# Tuning a nanobody against the RNA-binding domain of ribonuclease 3

The target is the double-stranded RNA-binding (DRBM) domain of ribonuclease 3 from Carboxydothermus hydrogenoformans. The site spans parts of its helices, strands and adjoining loops, and the binder is a 120-residue nanobody (VHH).

Target sequence: DEKTTLQELLQKEKNNVLRYEILLEEGPPHQKIFTAGVIINDKLIATGRGKSKKEAEQEAAKKALELLKN

Starting nanobody: EVQLVESGGGLVQAGGSLRLSCAASGFTVSIYIMYWYRQAPGKEREWVAAITSDGRAYYADSVKGRFTISRDNSKNTVYLQMNSLKPEDTAVYYCNVAIFTGGGDLVDYWGQGTQVTVSS

Predicted complex (target, then binder):
């Protein structure tokens, strides 16, 4: 999955510290949309949205991986 | 070559407004998260605002409600509208982006900064 892939790629650099943070929850309780952020070295690098916190974090990781490939 | 060039700083009385610009080259602003930071004399550089690739804006508590970050993708430029300025907003303001380079390193790029001075 994208979170695991991002972790493995960043572990090649000792100064990269990866964490995730839920930035926003929107919508009614049964239809919430979550926005998650990928934070590397205390800087927000990418965001993702999903119907669960895990889905949002996976989408954020996918976006970060796309930036790595560029 | 990645370059960021800030402009629009100056001297302004408390309660006034300024609009900063950050002209970017060497990359496309719309696919990265773009930042404003500031550094007052004798203090560490601090984050002020960010705009994400999908256009969402985030702010430090000290500026929320007074500052607005935006961007114009056709001009590859990011803006910081600063309203209700206070003397404590006096600082050099920097535009910033972090970009992955070869080998997976995340590198910060900074502009030269633009001075904002707010007199009481």
């Amino acid at each position: 999955d994208e979170k695991t892939t991002l972790q493995e790629l960043l572990q090649k650099e000792k100064n990269n510290v990866l964490r995730y943070e839920i930035l926003l929850e929107e919508g009614p309780p049964h239809q919430k949309i979550f926005t998650a952020g990928v934070i590397i070295n205390d800087k927000l690098i990418a965001t993702g949205r999903g119907k669960s916190k895990k889905e949002a974090e996976q989408e954020a990781a996918k976006k970060a991986l796309e930036l790595l490939k560029n | 070559e990645v370059q960021l060039v800030e402009s629009g700083g100056g001297l302004v009385q408390a309660g006034g407004s300024l609009r900063l610009s950050c002209a970017a080259s060497g990359f496309t602003v719309s696919i990265y998260i773009m930042y404003w930071y500031r550094q007052a004399p004798g203090k560490e550089r601090e984050w002020v605002a960010a705009i994400t690739s999908d256009g969402r804006a985030y702010y430090a508590d000290s500026v929320k409600g007074r500052f607005t970050i935006s961007r114009d993708n056709s001009k590859n430029t990011v803006y910081l509208q600063m309203n209700s300025l206070k003397p404590e907003d006096t600082a050099v303001y920097y535009c910033n982006v972090a970009i992955f380079t070869g080998g997976g390193d995340l590198v910060d790029y900074w502009g030269q900064g633009t001075q904002v001075t707010v007199s009481s």

All structures and binding changes here are computed, and none has been checked by experiment. Numbering runs sequentially along each chain rather than by an antibody scheme. Every mutation is in the binder and is made on the current lead, the best design so far.

## Design 1: F100Y

With F100Y, the binder is predicted to grip the target less well than the starting design. F100, in CDR3, rests against target helix residues L67 and L68. The tyrosine variant has no reliable placement, so I can only infer that a hydroxyl is unwelcome on this greasy surface.

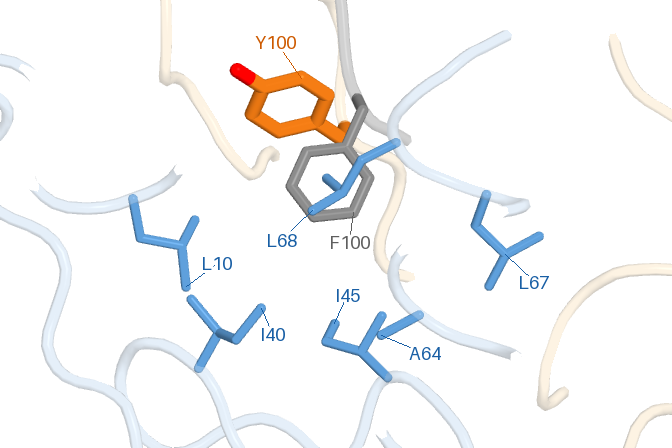
F100Y near target L10, I40, I45, A64, L67 and L68, with the old side chain gray, the new one orange and target residues blue. Throughout, dashed lines are the polar contacts of just the one model drawn; the description keeps to bonds found in a majority of the models.

## Design 2: F100S

In silico, the F100S variant's affinity declines relative to the current lead. Serine is small and polar, so it probably cannot cover target L67 and L68 as the ring does, though its binding geometry is also uncertain. F100 stays.

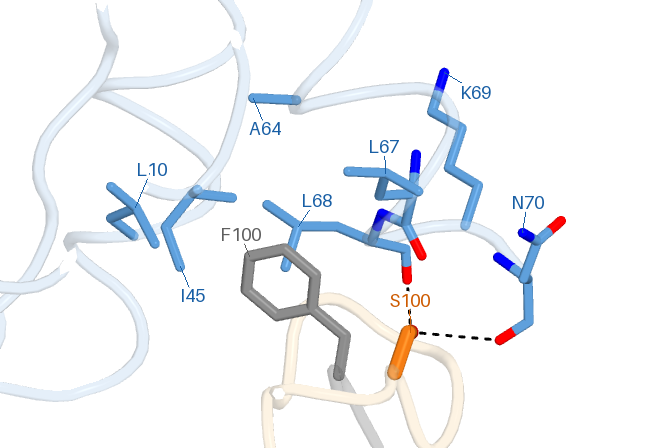
F100S with target L10, I45, A64 and L67 through N70.

## Design 3: Y35F

Variant Y35F has higher predicted affinity and becomes the current lead. This CDR1 ring still lies against target K43 but gives up its hydrogen bond to the target L44 backbone. Elsewhere, binder F100 gains target I40, binder Y58 loses target L23, and binder D105 no longer sits close to the like-charged target E13. The hydrogen bond may not have repaid the cost of stripping water from the hydroxyl, or those other adjustments may supply the gain.

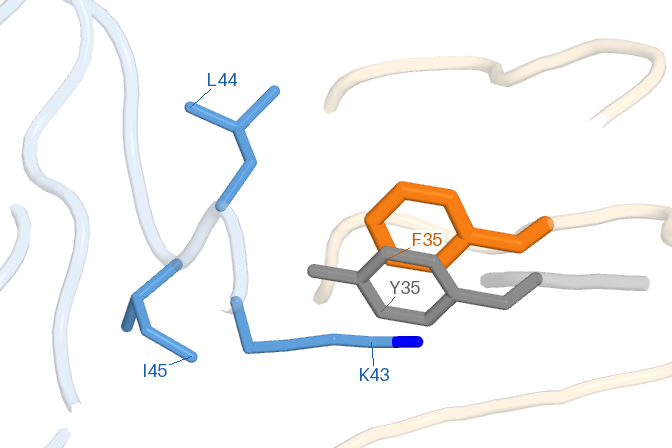
Y35F beside target K43, L44 and I45.

## Design 4: G104A

When G104A is introduced, the modelled complex is tighter, and the mutation is carried forward. The CDR3 glycine only grazes target K14 and N16. Alanine settles against target L10 and E13, with a backbone hydrogen bond to N16, while binder F100 picks up target I45. The methyl plausibly both adds buried surface and steadies the loop.

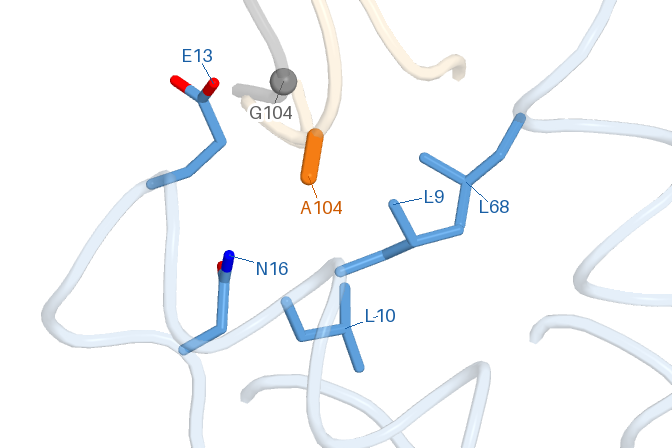
G104A among target L9, L10, E13, N16 and L68.

## Design 5: I31L and A104L

With I31L and A104L in place, the binder is predicted to underperform the current lead. In CDR1, L31 keeps little of isoleucine's contact with target L67. Binder L104 retains target E13 and N16 but trades L10 for L9 and L68, and binder F100 loses target I45 and L67. The bulkier residue at 104 may disturb F100, but either mutation could be responsible, and neither is kept.

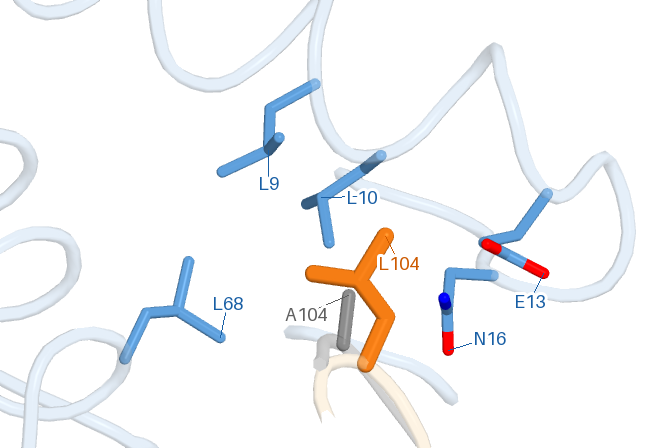
A104L among target L9, L10, E13, N16 and L68.

## Design 6: R56K

R56K gives a binder expected to be on par with the current lead. In CDR2, R56 forms a salt bridge with target E26 but also sits near the positive target R49. Lysine loses both and just brushes target L24, while binder Y58 regains target L23. The lost attraction and repulsion may roughly cancel, and R56 stays.

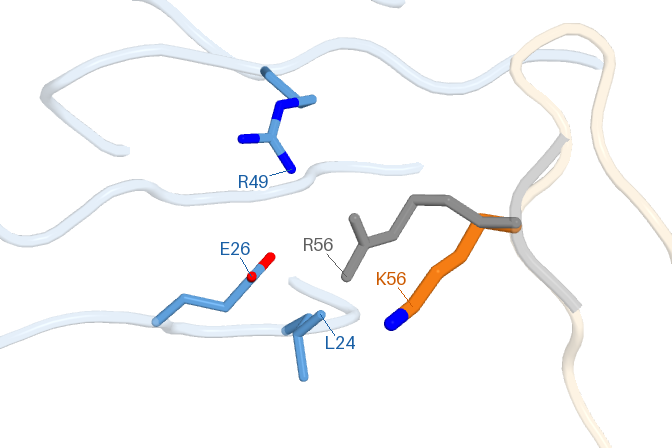
R56K near target L24, E26 and R49.

## Design 7: I33K

With I33K, the predicted grip on the target is far worse. I33, in CDR1, lies along target strand residues L44, I45 and A46, and the lysine variant cannot be placed with confidence. Burying a charge against this nonpolar stretch is a likely cost.

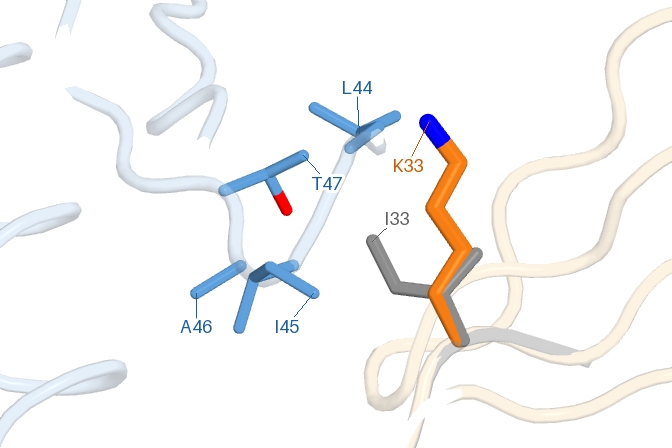
I33K laid onto the earlier design's pose, with target L44, I45, A46 and T47.

## Design 8: Y58W

In silico, Y58W improves affinity, and it joins Y35F and G104A in the current lead. The CDR2 tyrosine hardly reaches target T35, whereas tryptophan covers target L23, L24 and T35. The larger ring appears to span a gap to the strands and bury their hydrophobic side chains.

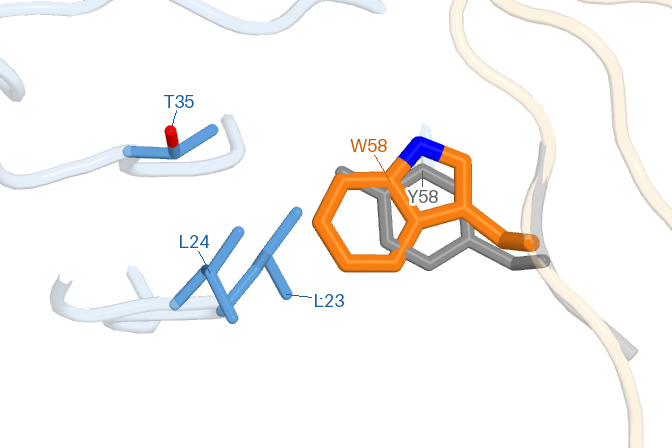
Y58W beside target L23, L24 and T35.

## Design 9: L106M

Variant L106M has lower predicted affinity than the current lead. The CDR3 leucine sits against target I40 and I45, and methionine keeps both while adding target K43. The contacts don't explain the loss, although ordering a more flexible side chain may carry a cost.

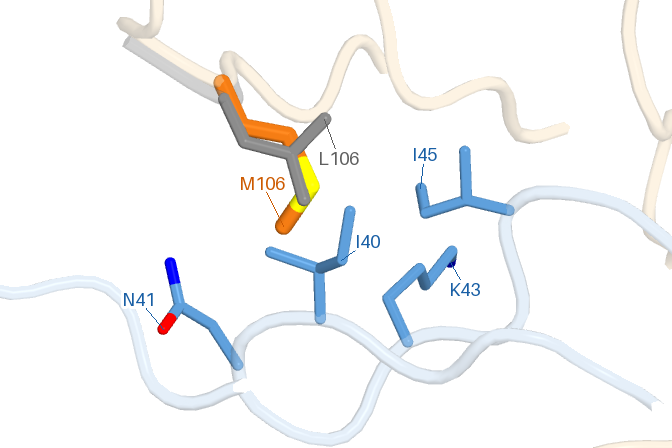
L106M with target I40, N41, K43 and I45.

## Design 10: G102N

When G102N is introduced, the modelled complex is about as tight as before. This CDR3 glycine only skims target E13, and asparagine finds no lasting partner, so little seems to be gained or lost. Glycine stays.

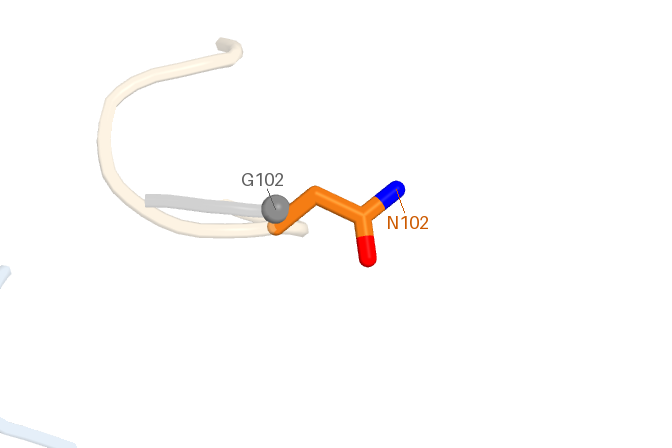
G102N, with no target residue close enough to draw.

## Design 11: F100L and L106I

With F100L and L106I in place, the binder is predicted to fall far short of the current lead. F100 by now contacts target L10, I40, I45, L67 and L68, linking helices and strands, but leucine keeps only L68. Binder I106 holds target I40 and loses I45, and the nanobody shifts position. The hydrophobic cluster seems to unravel, though this pair alone cannot apportion the blame.

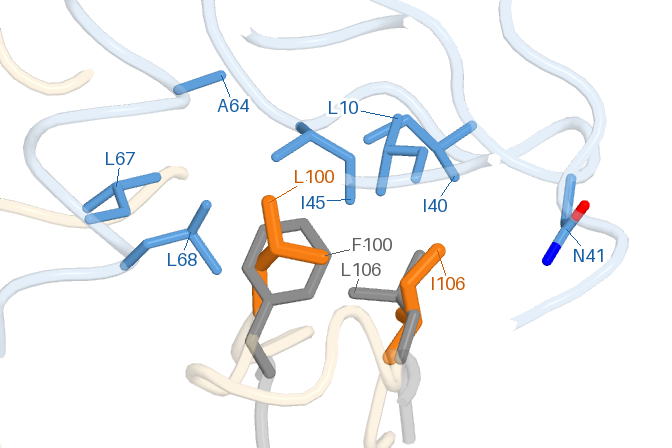
F100L and L106I among target L10, I40, N41, I45, A64, L67 and L68.

## Design 12: A104T

A104T is expected to bind about as well as the current lead. Threonine keeps alanine's contact with target L10 and the backbone hydrogen bond to target N16, and it adds target E13 and L68 in this comparison. Partly burying a hydroxyl may offset the extra packing. Alanine stays.

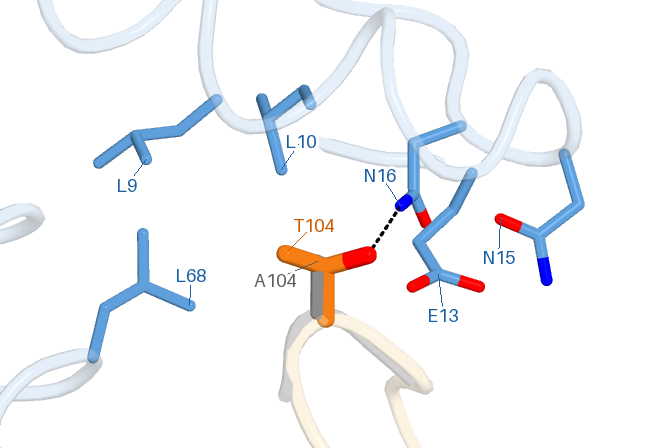
A104T among target L9, L10, E13, N15, N16 and L68.

## Design 13: Y32E

With Y32E, the binder is predicted to hold the target less firmly. The CDR1 tyrosine leans on target L67, which glutamate scarcely reaches. A carboxylate is presumably a poor substitute for a broad ring beside leucine.

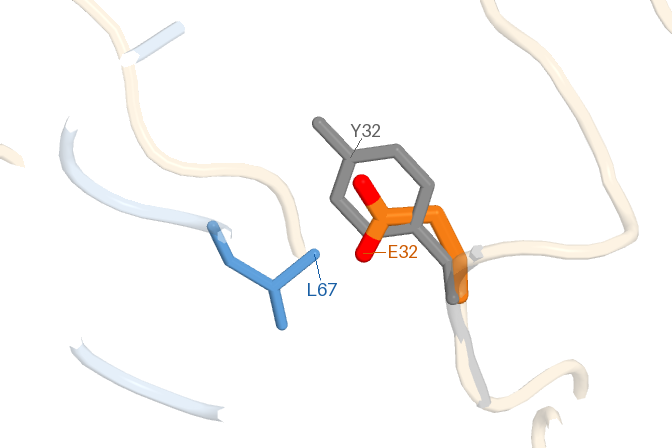
Y32E next to target L67.

## Design 14: I33Y

In silico, the I33Y variant's affinity drops far below the current lead's. Isoleucine's fit against target L44, I45 and A46 gives way to an uncertain binding geometry. Together with I33K, this suggests a snug nonpolar spot that resists longer side chains with polar ends.

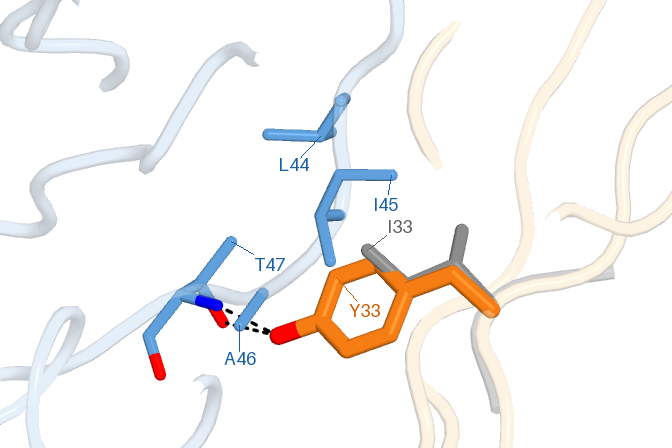
I33Y beside target L44, I45, A46 and T47.

## Design 15: F100L

Variant F100L has far lower predicted affinity than the current lead. Leucine retains target L10 and L68 but loses I40, I45 and L67. This mutation alone is therefore enough for a large loss like that of design 11. The position apparently needs the ring's reach as well as its hydrophobicity.

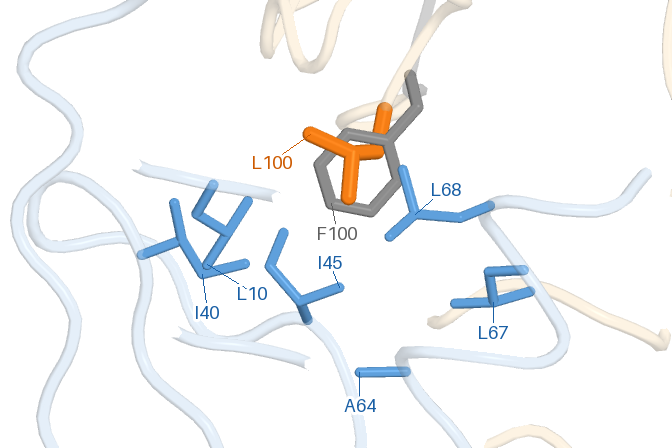
F100L among target L10, I40, I45, A64, L67 and L68.

## Design 16: G102V

When G102V is introduced, the modelled complex is weaker. Glycine's faint touch on target E13 disappears, but that also happens with asparagine, so contacts don't explain the difference. Beta-branched valine may resist a backbone shape that glycine and asparagine both allow.

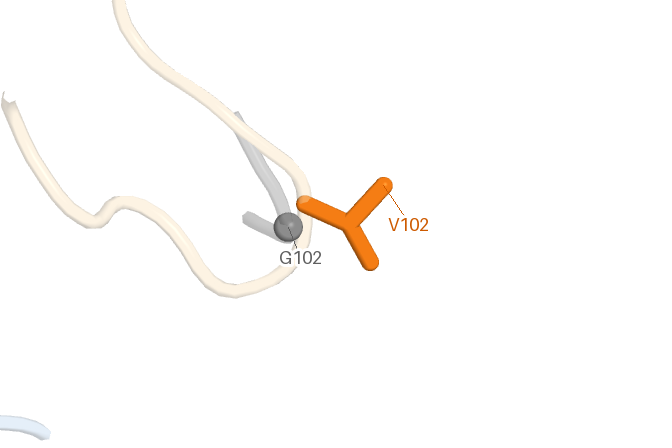
G102V, with no target residue within drawing distance.

## Design 17: D105N and D108E

With D105N and D108E in place, the binder is predicted to outperform the current lead, and both CDR3 mutations are kept. In the lead's model, D105 forms a salt bridge with target K14, whereas N105 merely grazes target E13. Binder E108 preserves aspartate's salt bridge to target K43 and also packs against that lysine. The longer side chain could be helping, but neither mutation is tested alone.

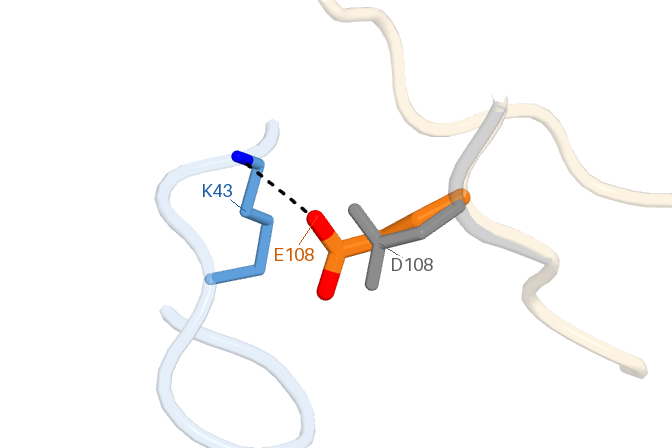
D108E beside target K43.

## Design 18: F100L and A104V

F100L with A104V is expected to make a poorer binder than the current lead. Of phenylalanine's target partners, L100 keeps only I40 and L68. Binder V104 retains target L10 and N16 and adds L9, E13 and L68. The loss is milder than with F100L alone, so valine may partly compensate, but the lead has also changed since then.

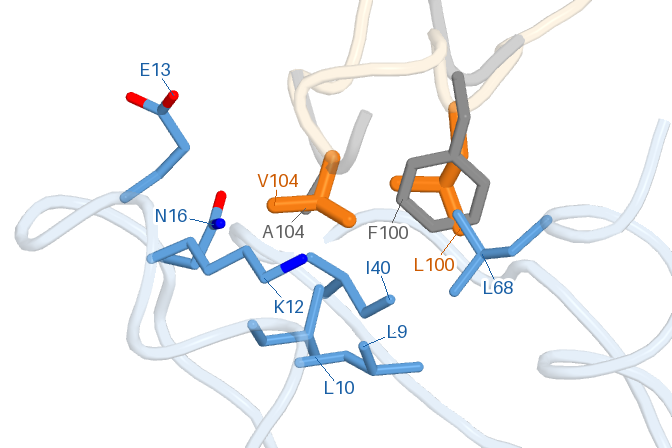
F100L and A104V among target L9, L10, K12, E13, N16, I40 and L68.

## Design 19: R56Q

With R56Q, the predicted grip is about the same, so the current lead stands. Glutamine gives up both the bridge to target E26 and the repulsion from R49, only brushing target L24 and T35. Binder W58 loses target T35, and binder F100 loses target I45. As with lysine, the result suggests arginine contributes little overall.

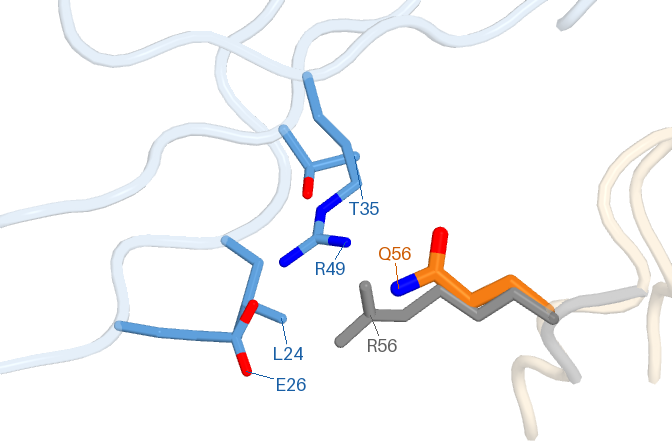
R56Q near target L24, E26, T35 and R49.

## The final design and what this target wants

The best overall is design 17, which carries Y35F, Y58W, G104A, D105N and D108E. It is predicted to bind far better than the start, with a confidently modelled interface.

Final nanobody: EVQLVESGGGLVQAGGSLRLSCAASGFTVSIYIMFWYRQAPGKEREWVAAITSDGRAWYADSVKGRFTISRDNSKNTVYLQMNSLKPEDTAVYYCNVAIFTGGANLVEYWGQGTQVTVSS

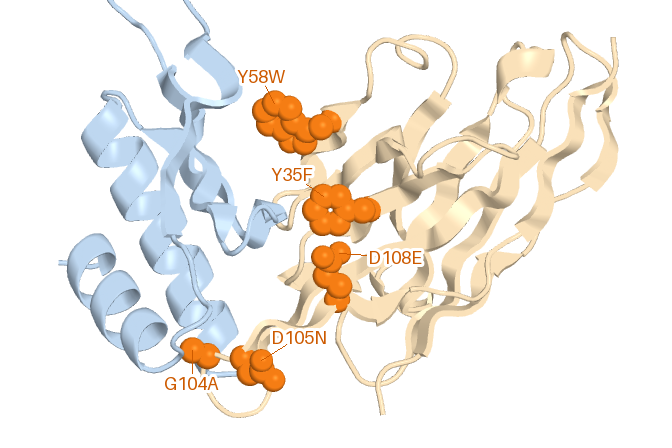
The whole final complex, with the target pale blue, the binder pale orange and side chains that differ from the start as orange spheres.

The predictions favor a closely fitted hydrophobic center: phenylalanine at binder position 100 between the target's helices and strands, isoleucine at 33 along target L44 to A46, and leucine at 106 against target I40 and I45. Around it, they favor aromatic binder residues, with Y32 on target L67, F35 on target K43 and L44, and W58 over target L23, L24 and T35.

Target K43 is the polar focus of the model, held by hydrogen bonds from binder Y37 and N96 and a salt bridge from binder E108, which is favored in combination with N105. Binder position 104 suits a small side chain such as alanine or threonine, while 56 accepts arginine, lysine or glutamine.

The predictions argue against lysine or tyrosine at binder position 33, smaller or hydroxyl-bearing residues at 100, glutamate at 32, methionine at 106 and valine at 102.